# Nanobody mutations at the surface of a bacterial GIY-YIG protein

The target was a bacterial GIY-YIG domain-containing protein. Its site comprised a helical face with aromatic and polar side chains, bordered by strands and loops carrying charged residues.

Target sequence: MTFRFDDPSHLSEHGFAGFFTVQELQETRCRSVPSEPGVYLVVRPGTTPPIFLRGSIGGHFKDRDPTVTTEKLIDKWVESTSVLYIGKAGSLRNRLKQYMDFGLGKPVGHHGGRYIWQLEHSTLLQLCWKATPDQDPAFVESHLIQNFNQQHGRLPFANLRF

Starting nanobody: QVQLVESGGGSVQPGGSLRLSCVVSGYTLNDYHNGWFRQVPGKGLEWVSGISSKDKKAYYADSVKGRFTISQDNAKNTVYLQMNSLKPEDTAMYYCAAIETGPGGDYSQLYWGKGTQVTVSS

Every structure and outcome here was computed, and no binding was measured. Residues are numbered sequentially along each chain, without an antibody numbering scheme. All mutations were in the binder, and each round was built on and compared with the best design so far.

## CDR1 and CDR3 around target Phe139 and Lys88

Round 1 made I99L in CDR3, where isoleucine lay against target Ala138, Phe139 and Ser142. The mutation was predicted to make the binder far looser. No reliable complex emerged, suggesting that this helical patch needed the shape of β-branched isoleucine as well as its hydrophobicity.

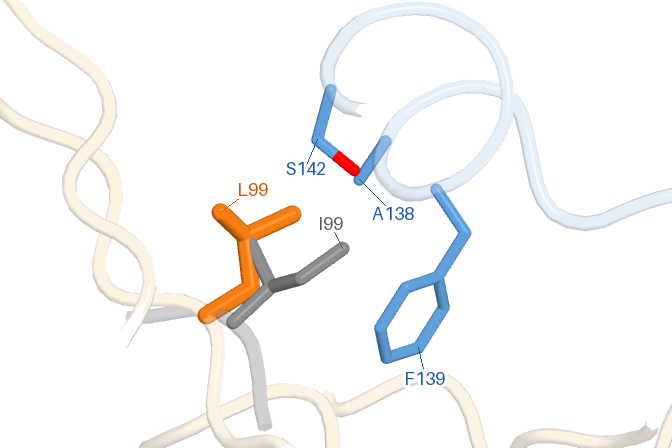
I99L beside target Ala138, Phe139 and Ser142, with the old side chain gray, the new one orange and target residues blue. In every panel, a dashed line is a polar contact in that particular model; the text counts only contacts that most of the models share.

Round 2 combined H33Y in CDR1 with Y107E in CDR3. The histidine had hydrogen-bonded to target Asp136 and touched Ala138 and Phe139, while the original tyrosine rested on target Phe162. With this pair, the binder ended up with much worse predicted binding. It could not be placed with confidence, and this round alone could not separate the mutations.

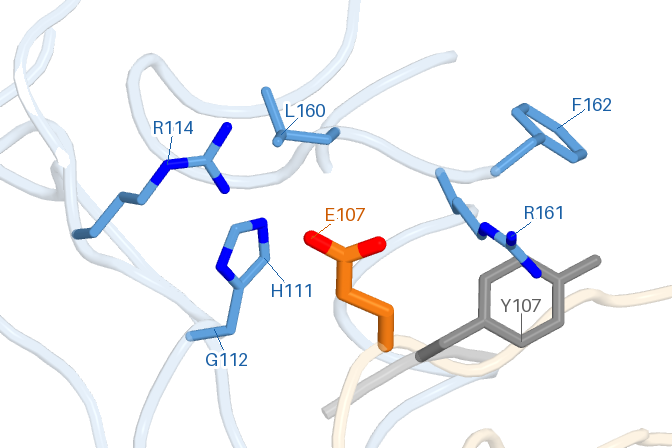
Y107E near target His111, Gly112, Arg114 and Leu160 to Phe162.

Round 3 introduced T101D at a CDR3 threonine that leaned on target Lys88. The computed effect was strongly favorable, and the mutation was carried forward. Asp101 formed a salt bridge with Lys88, and binder Gln109 gained a hydrogen bond to the target's Phe162 backbone. Giving the lysine an oppositely charged partner probably drove the gain.

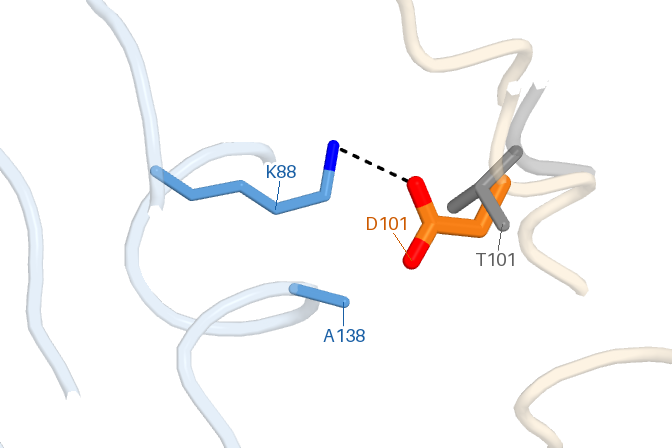
T101D beside target Lys88 and Ala138.

Round 4 tested H33Y alone, replacing the histidine that bonded to target Asp136 and lay against Ala138 and Phe139. The result was a much poorer predicted binder. No dependable pose was found, possibly because the larger ring did not fit.

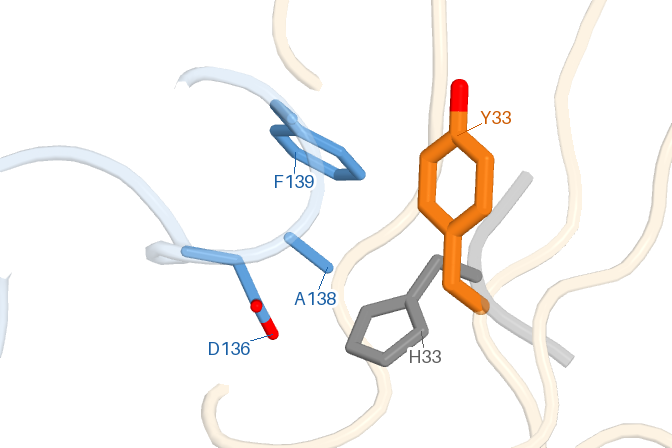
H33Y beside target Asp136, Ala138 and Phe139.

## CDR3 along the target's C-terminal loop

Round 5 paired Y107E with L110T, at positions touching target Arg161 and Phe162, respectively. Together they were predicted to make the binder tighter, and both were kept. Glu107 stayed against Arg161 and hydrogen-bonded to target Tyr85 and the backbone of Leu160 and Arg161, while Thr110 bonded to target Ser142.

Elsewhere, binder Gln39, Ser52 and the Leu45 backbone gained hydrogen bonds to target Gln150, Asp136 and Asn147, respectively, while binder His33 and Gln109 lost theirs. Better matching of polar groups plausibly helped, although neither mutation could be credited alone.

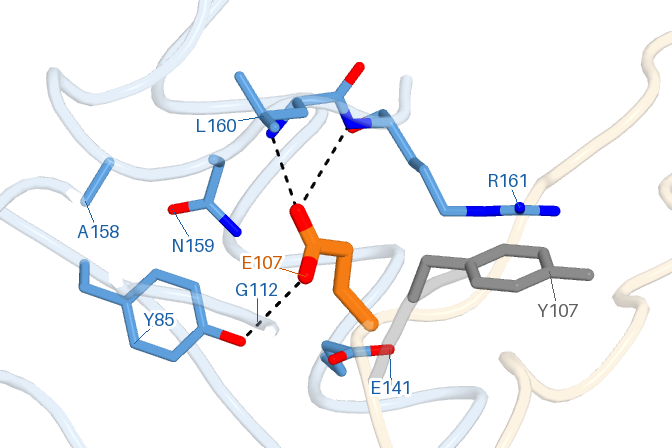
Y107E among target Tyr85, Glu141, Leu160 and Arg161.

## CDR1 facing target Asp136 to Phe139

Round 6 placed H33Y in the updated design, where histidine touched only target Ala138 and Phe139. Modelled binding ended up far worse. Tyrosine also reached Asp136, but the framework's hydrogen bonds to target Gln150 and Asn147 disappeared, and the backbone of binder Gly105 switched from target Arg95 to Lys88. The bulkier ring may have shifted the binder.

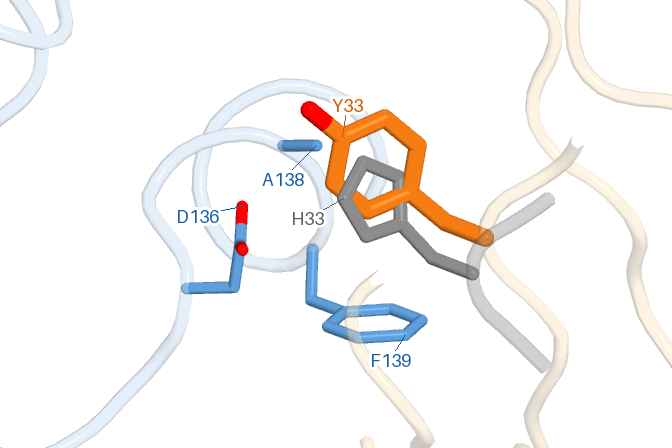
H33Y with target Asp136, Ala138 and Phe139.

Round 7 joined H33Y, again facing target Ala138 and Phe139, with K54S at a CDR2 lysine that grazed target Asp136. The predicted effect was strongly unfavorable. The binding pose became uncertain, which H33Y alone could have accounted for.

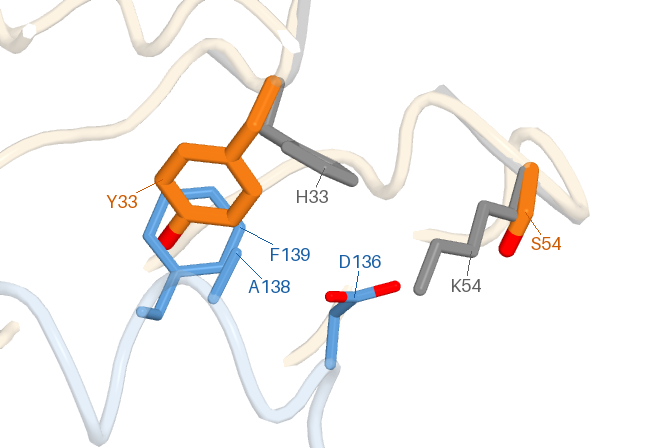
H33Y and K54S laid onto the earlier design's pose, near target Asp136, Ala138 and Phe139.

Round 8 combined H33Y at the same patch with Q109R, whose CDR3 glutamine rested on target Arg161. This gave a far poorer binder in the model. Tyr33 added contact with target Asp136, while Arg109 only brushed Arg161 and Phe162. Repulsion between the arginines may have compounded the cost of tyrosine.

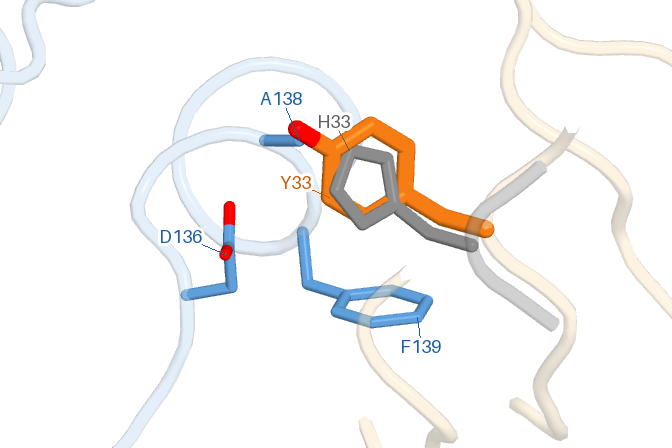
H33Y facing target Asp136, Ala138 and Phe139.

Round 9 made G35N at a CDR1 glycine that scarcely reached target Phe139. It was expected to make the binder much looser. Asn35 and binder Tyr59 now met Phe139, but binder Phe37 lost that contact. Binder Glu100 also lost its salt bridge to target Arg161, and Gly105 its bond to target Arg95. Glycine probably left room that the target's ring needed.

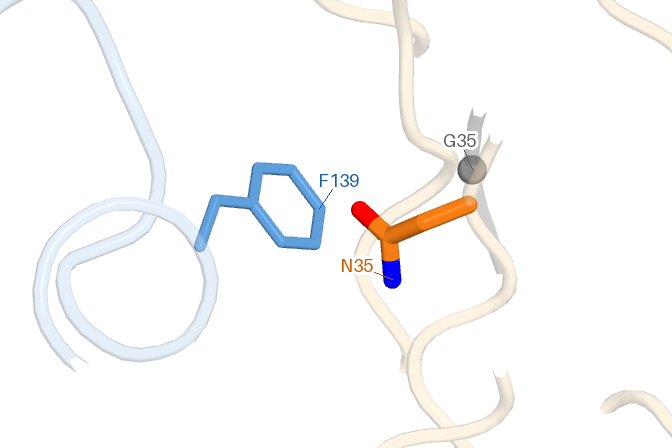
G35N beside target Phe139.

Round 10 coupled H33Y, over target Ala138 and Phe139, with G102S at a CDR3 glycine just within reach of target Lys88. Predicted binding came out far worse. Tyr33 hydrogen-bonded to target Asp136, but binder Phe37 and Asp106 lost their packing against target Phe139 and Gly112, respectively. The added bond apparently could not offset a disturbed fit, and the serine's role remained unresolved.

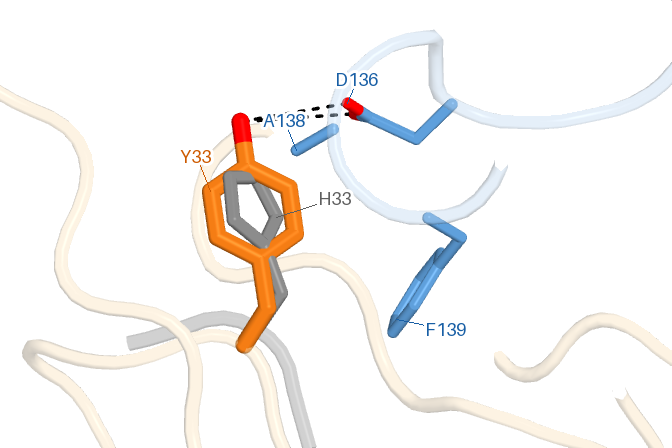
H33Y next to target Asp136, Ala138 and Phe139.

## Polar contacts of CDR2 and CDR3

Round 11 made E107R and T110E. The original glutamate had bonded to target Tyr85 and the Leu160 and Arg161 backbone, and the threonine to target Ser142. The computed effect was strongly unfavorable. Arg107 lost those bonds and brought positive charge close to Arg161, while Glu110 bonded to target Ser142 and Gln146. Bonds to target Gln150 and Asn147 also disappeared. The charge reversal was a plausible cause, but was not tested alone.

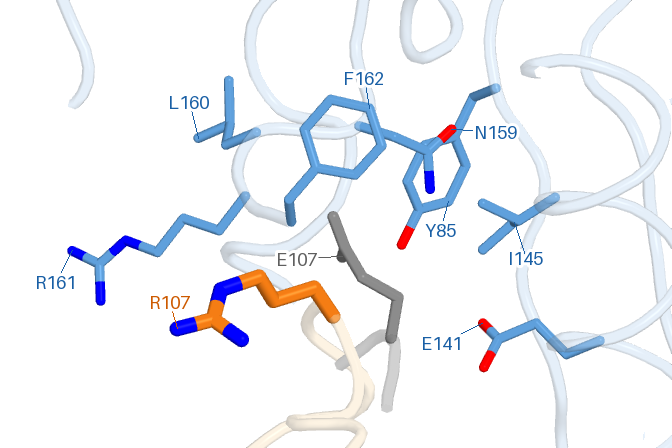
E107R among target Tyr85, Glu141, Leu160, Arg161 and Phe162.

Round 12 introduced S53K at a CDR2 serine with no persistent target contact. Predicted binding was on par with the best design so far, and the mutation was not kept. Lysine found no stable partner either, consistent with a position outside the interface.

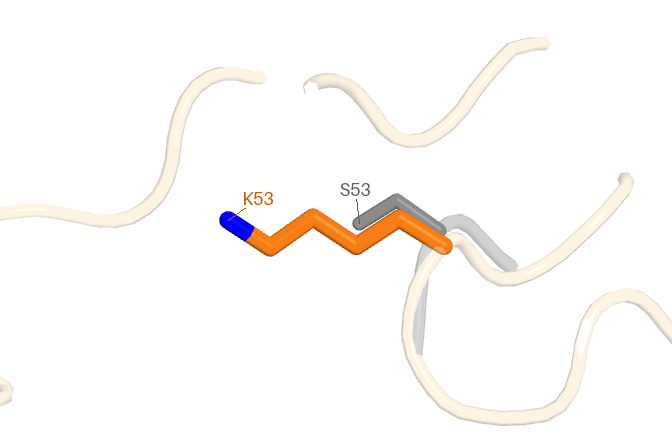
S53K, with no target residue near enough to be drawn.

Round 13 made G105S in CDR3, where the glycine backbone bonded to target Arg95. This was predicted to loosen binding. That bond survived, but binder Asp106 lost its packing against target Gly112, and binder Ser108 its backbone bond to target Glu141. Glycine may have allowed a loop shape less accessible to serine.

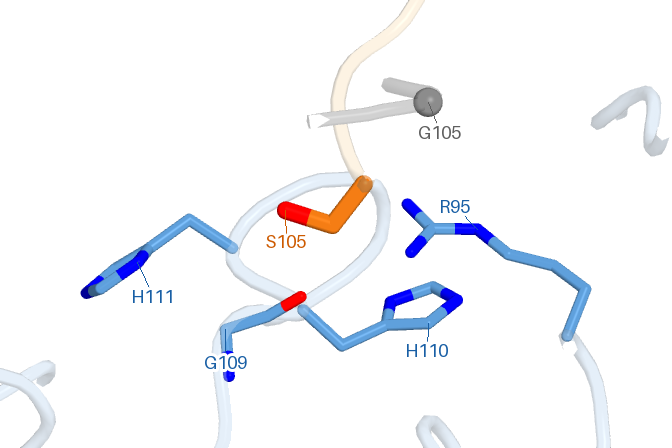
G105S near target Arg95, Gly109, His110 and His111.

Round 14 combined Y59F in CDR2 with S108N in CDR3. The tyrosine had lain against target Asp134 and Gln135, and the serine had hydrogen-bonded to target Lys88 and Glu141. The binder ended up with much weaker modelled binding. Phe59 kept its contacts and added target Asp136, whereas Asn108 lost the serine's bonds, and the salt bridge from binder Asp101 to Lys88 broke. This pointed toward S108N without isolating it.

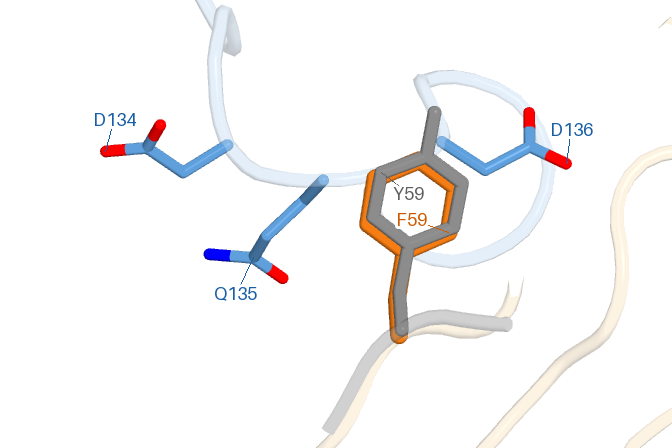
Y59F beside target Asp134, Gln135 and Asp136.

## CDR3 opposite target Lys88

Round 15 made D101R, replacing the aspartate paired with target Lys88. The predicted effect was strongly unfavorable. Arg101 held no lasting target contact, and binder Gly104 lost its backbone bond to target Arg95. The lysine probably repelled the new positive charge.

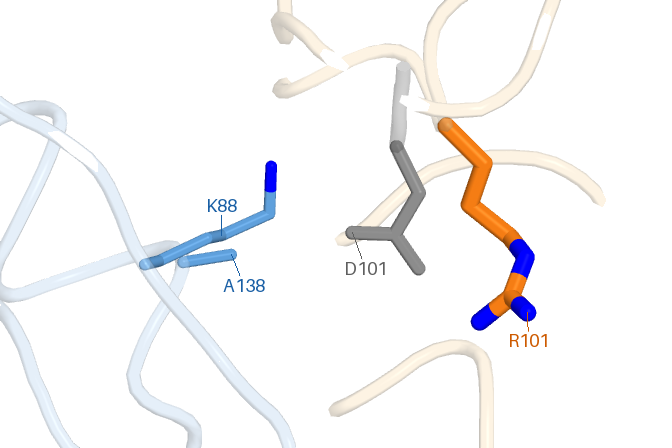
D101R near target Lys88 and Ala138.

Round 16 replaced the same salt-bridging aspartate through D101W. The result was a poorer predicted binder. Tryptophan spread over target Lys88, Ala89, Gly90, Pro137 and Ala138, but the salt bridge and the framework bonds to target Gln150 and Asn147 were lost. Broader packing seemed unable to replace charge pairing, although it cost less than charge reversal.

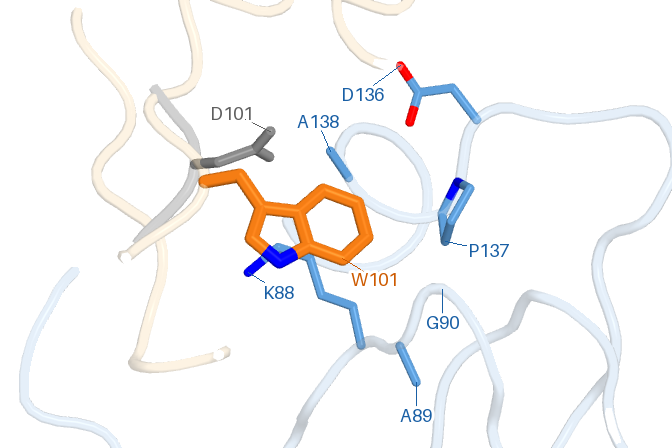
D101W among target Lys88 to Gly90 and Asp136 to Ala138.

## The interface as a whole

The best design overall came from round 5 and carried T101D, Y107E and L110T. Its interface was confidently modelled, and its predicted binding was far better than that of the starting nanobody.

Final sequence: QVQLVESGGGSVQPGGSLRLSCVVSGYTLNDYHNGWFRQVPGKGLEWVSGISSKDKKAYYADSVKGRFTISQDNAKNTVYLQMNSLKPEDTAMYYCAAIEDGPGGDESQTYWGKGTQVTVSS

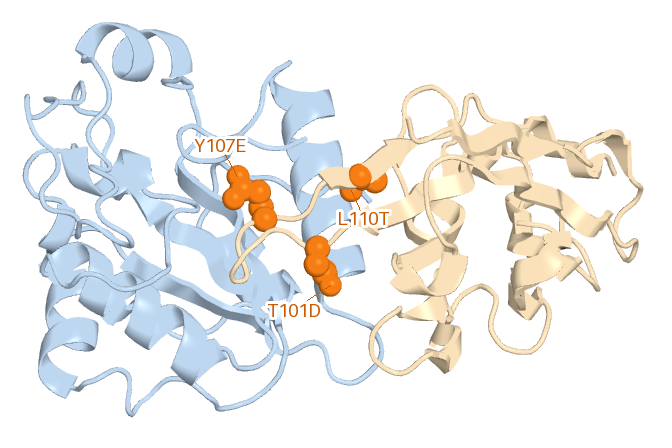
The final complex, with the target pale blue, the binder pale orange and the T101D, Y107E and L110T side chains as orange spheres.

The predictions favored an acidic CDR3 against the target's basic residues. The clearest case was binder Asp101 opposite Lys88, alongside the unvaried Glu100 and Asp106 opposite Arg161 and Arg95. Binder Glu107 and Thr110 were favored as a pair, supplying hydrogen bonds to target Tyr85, the C-terminal backbone and Ser142. A flexible Gly105 and, less certainly, a small polar Ser108 supported this loop.

Around target Phe139, the predictions favored a close fit from binder His33, β-branched Ile99 and aromatic Phe37 and Trp47, with Gly35 leaving space. They argued against tyrosine at binder position 33, asparagine at 35, leucine at 99, and positive charge at 101 and probably 107. Bulkier side chains that added local contacts while disturbing the rest of the interface were disfavored.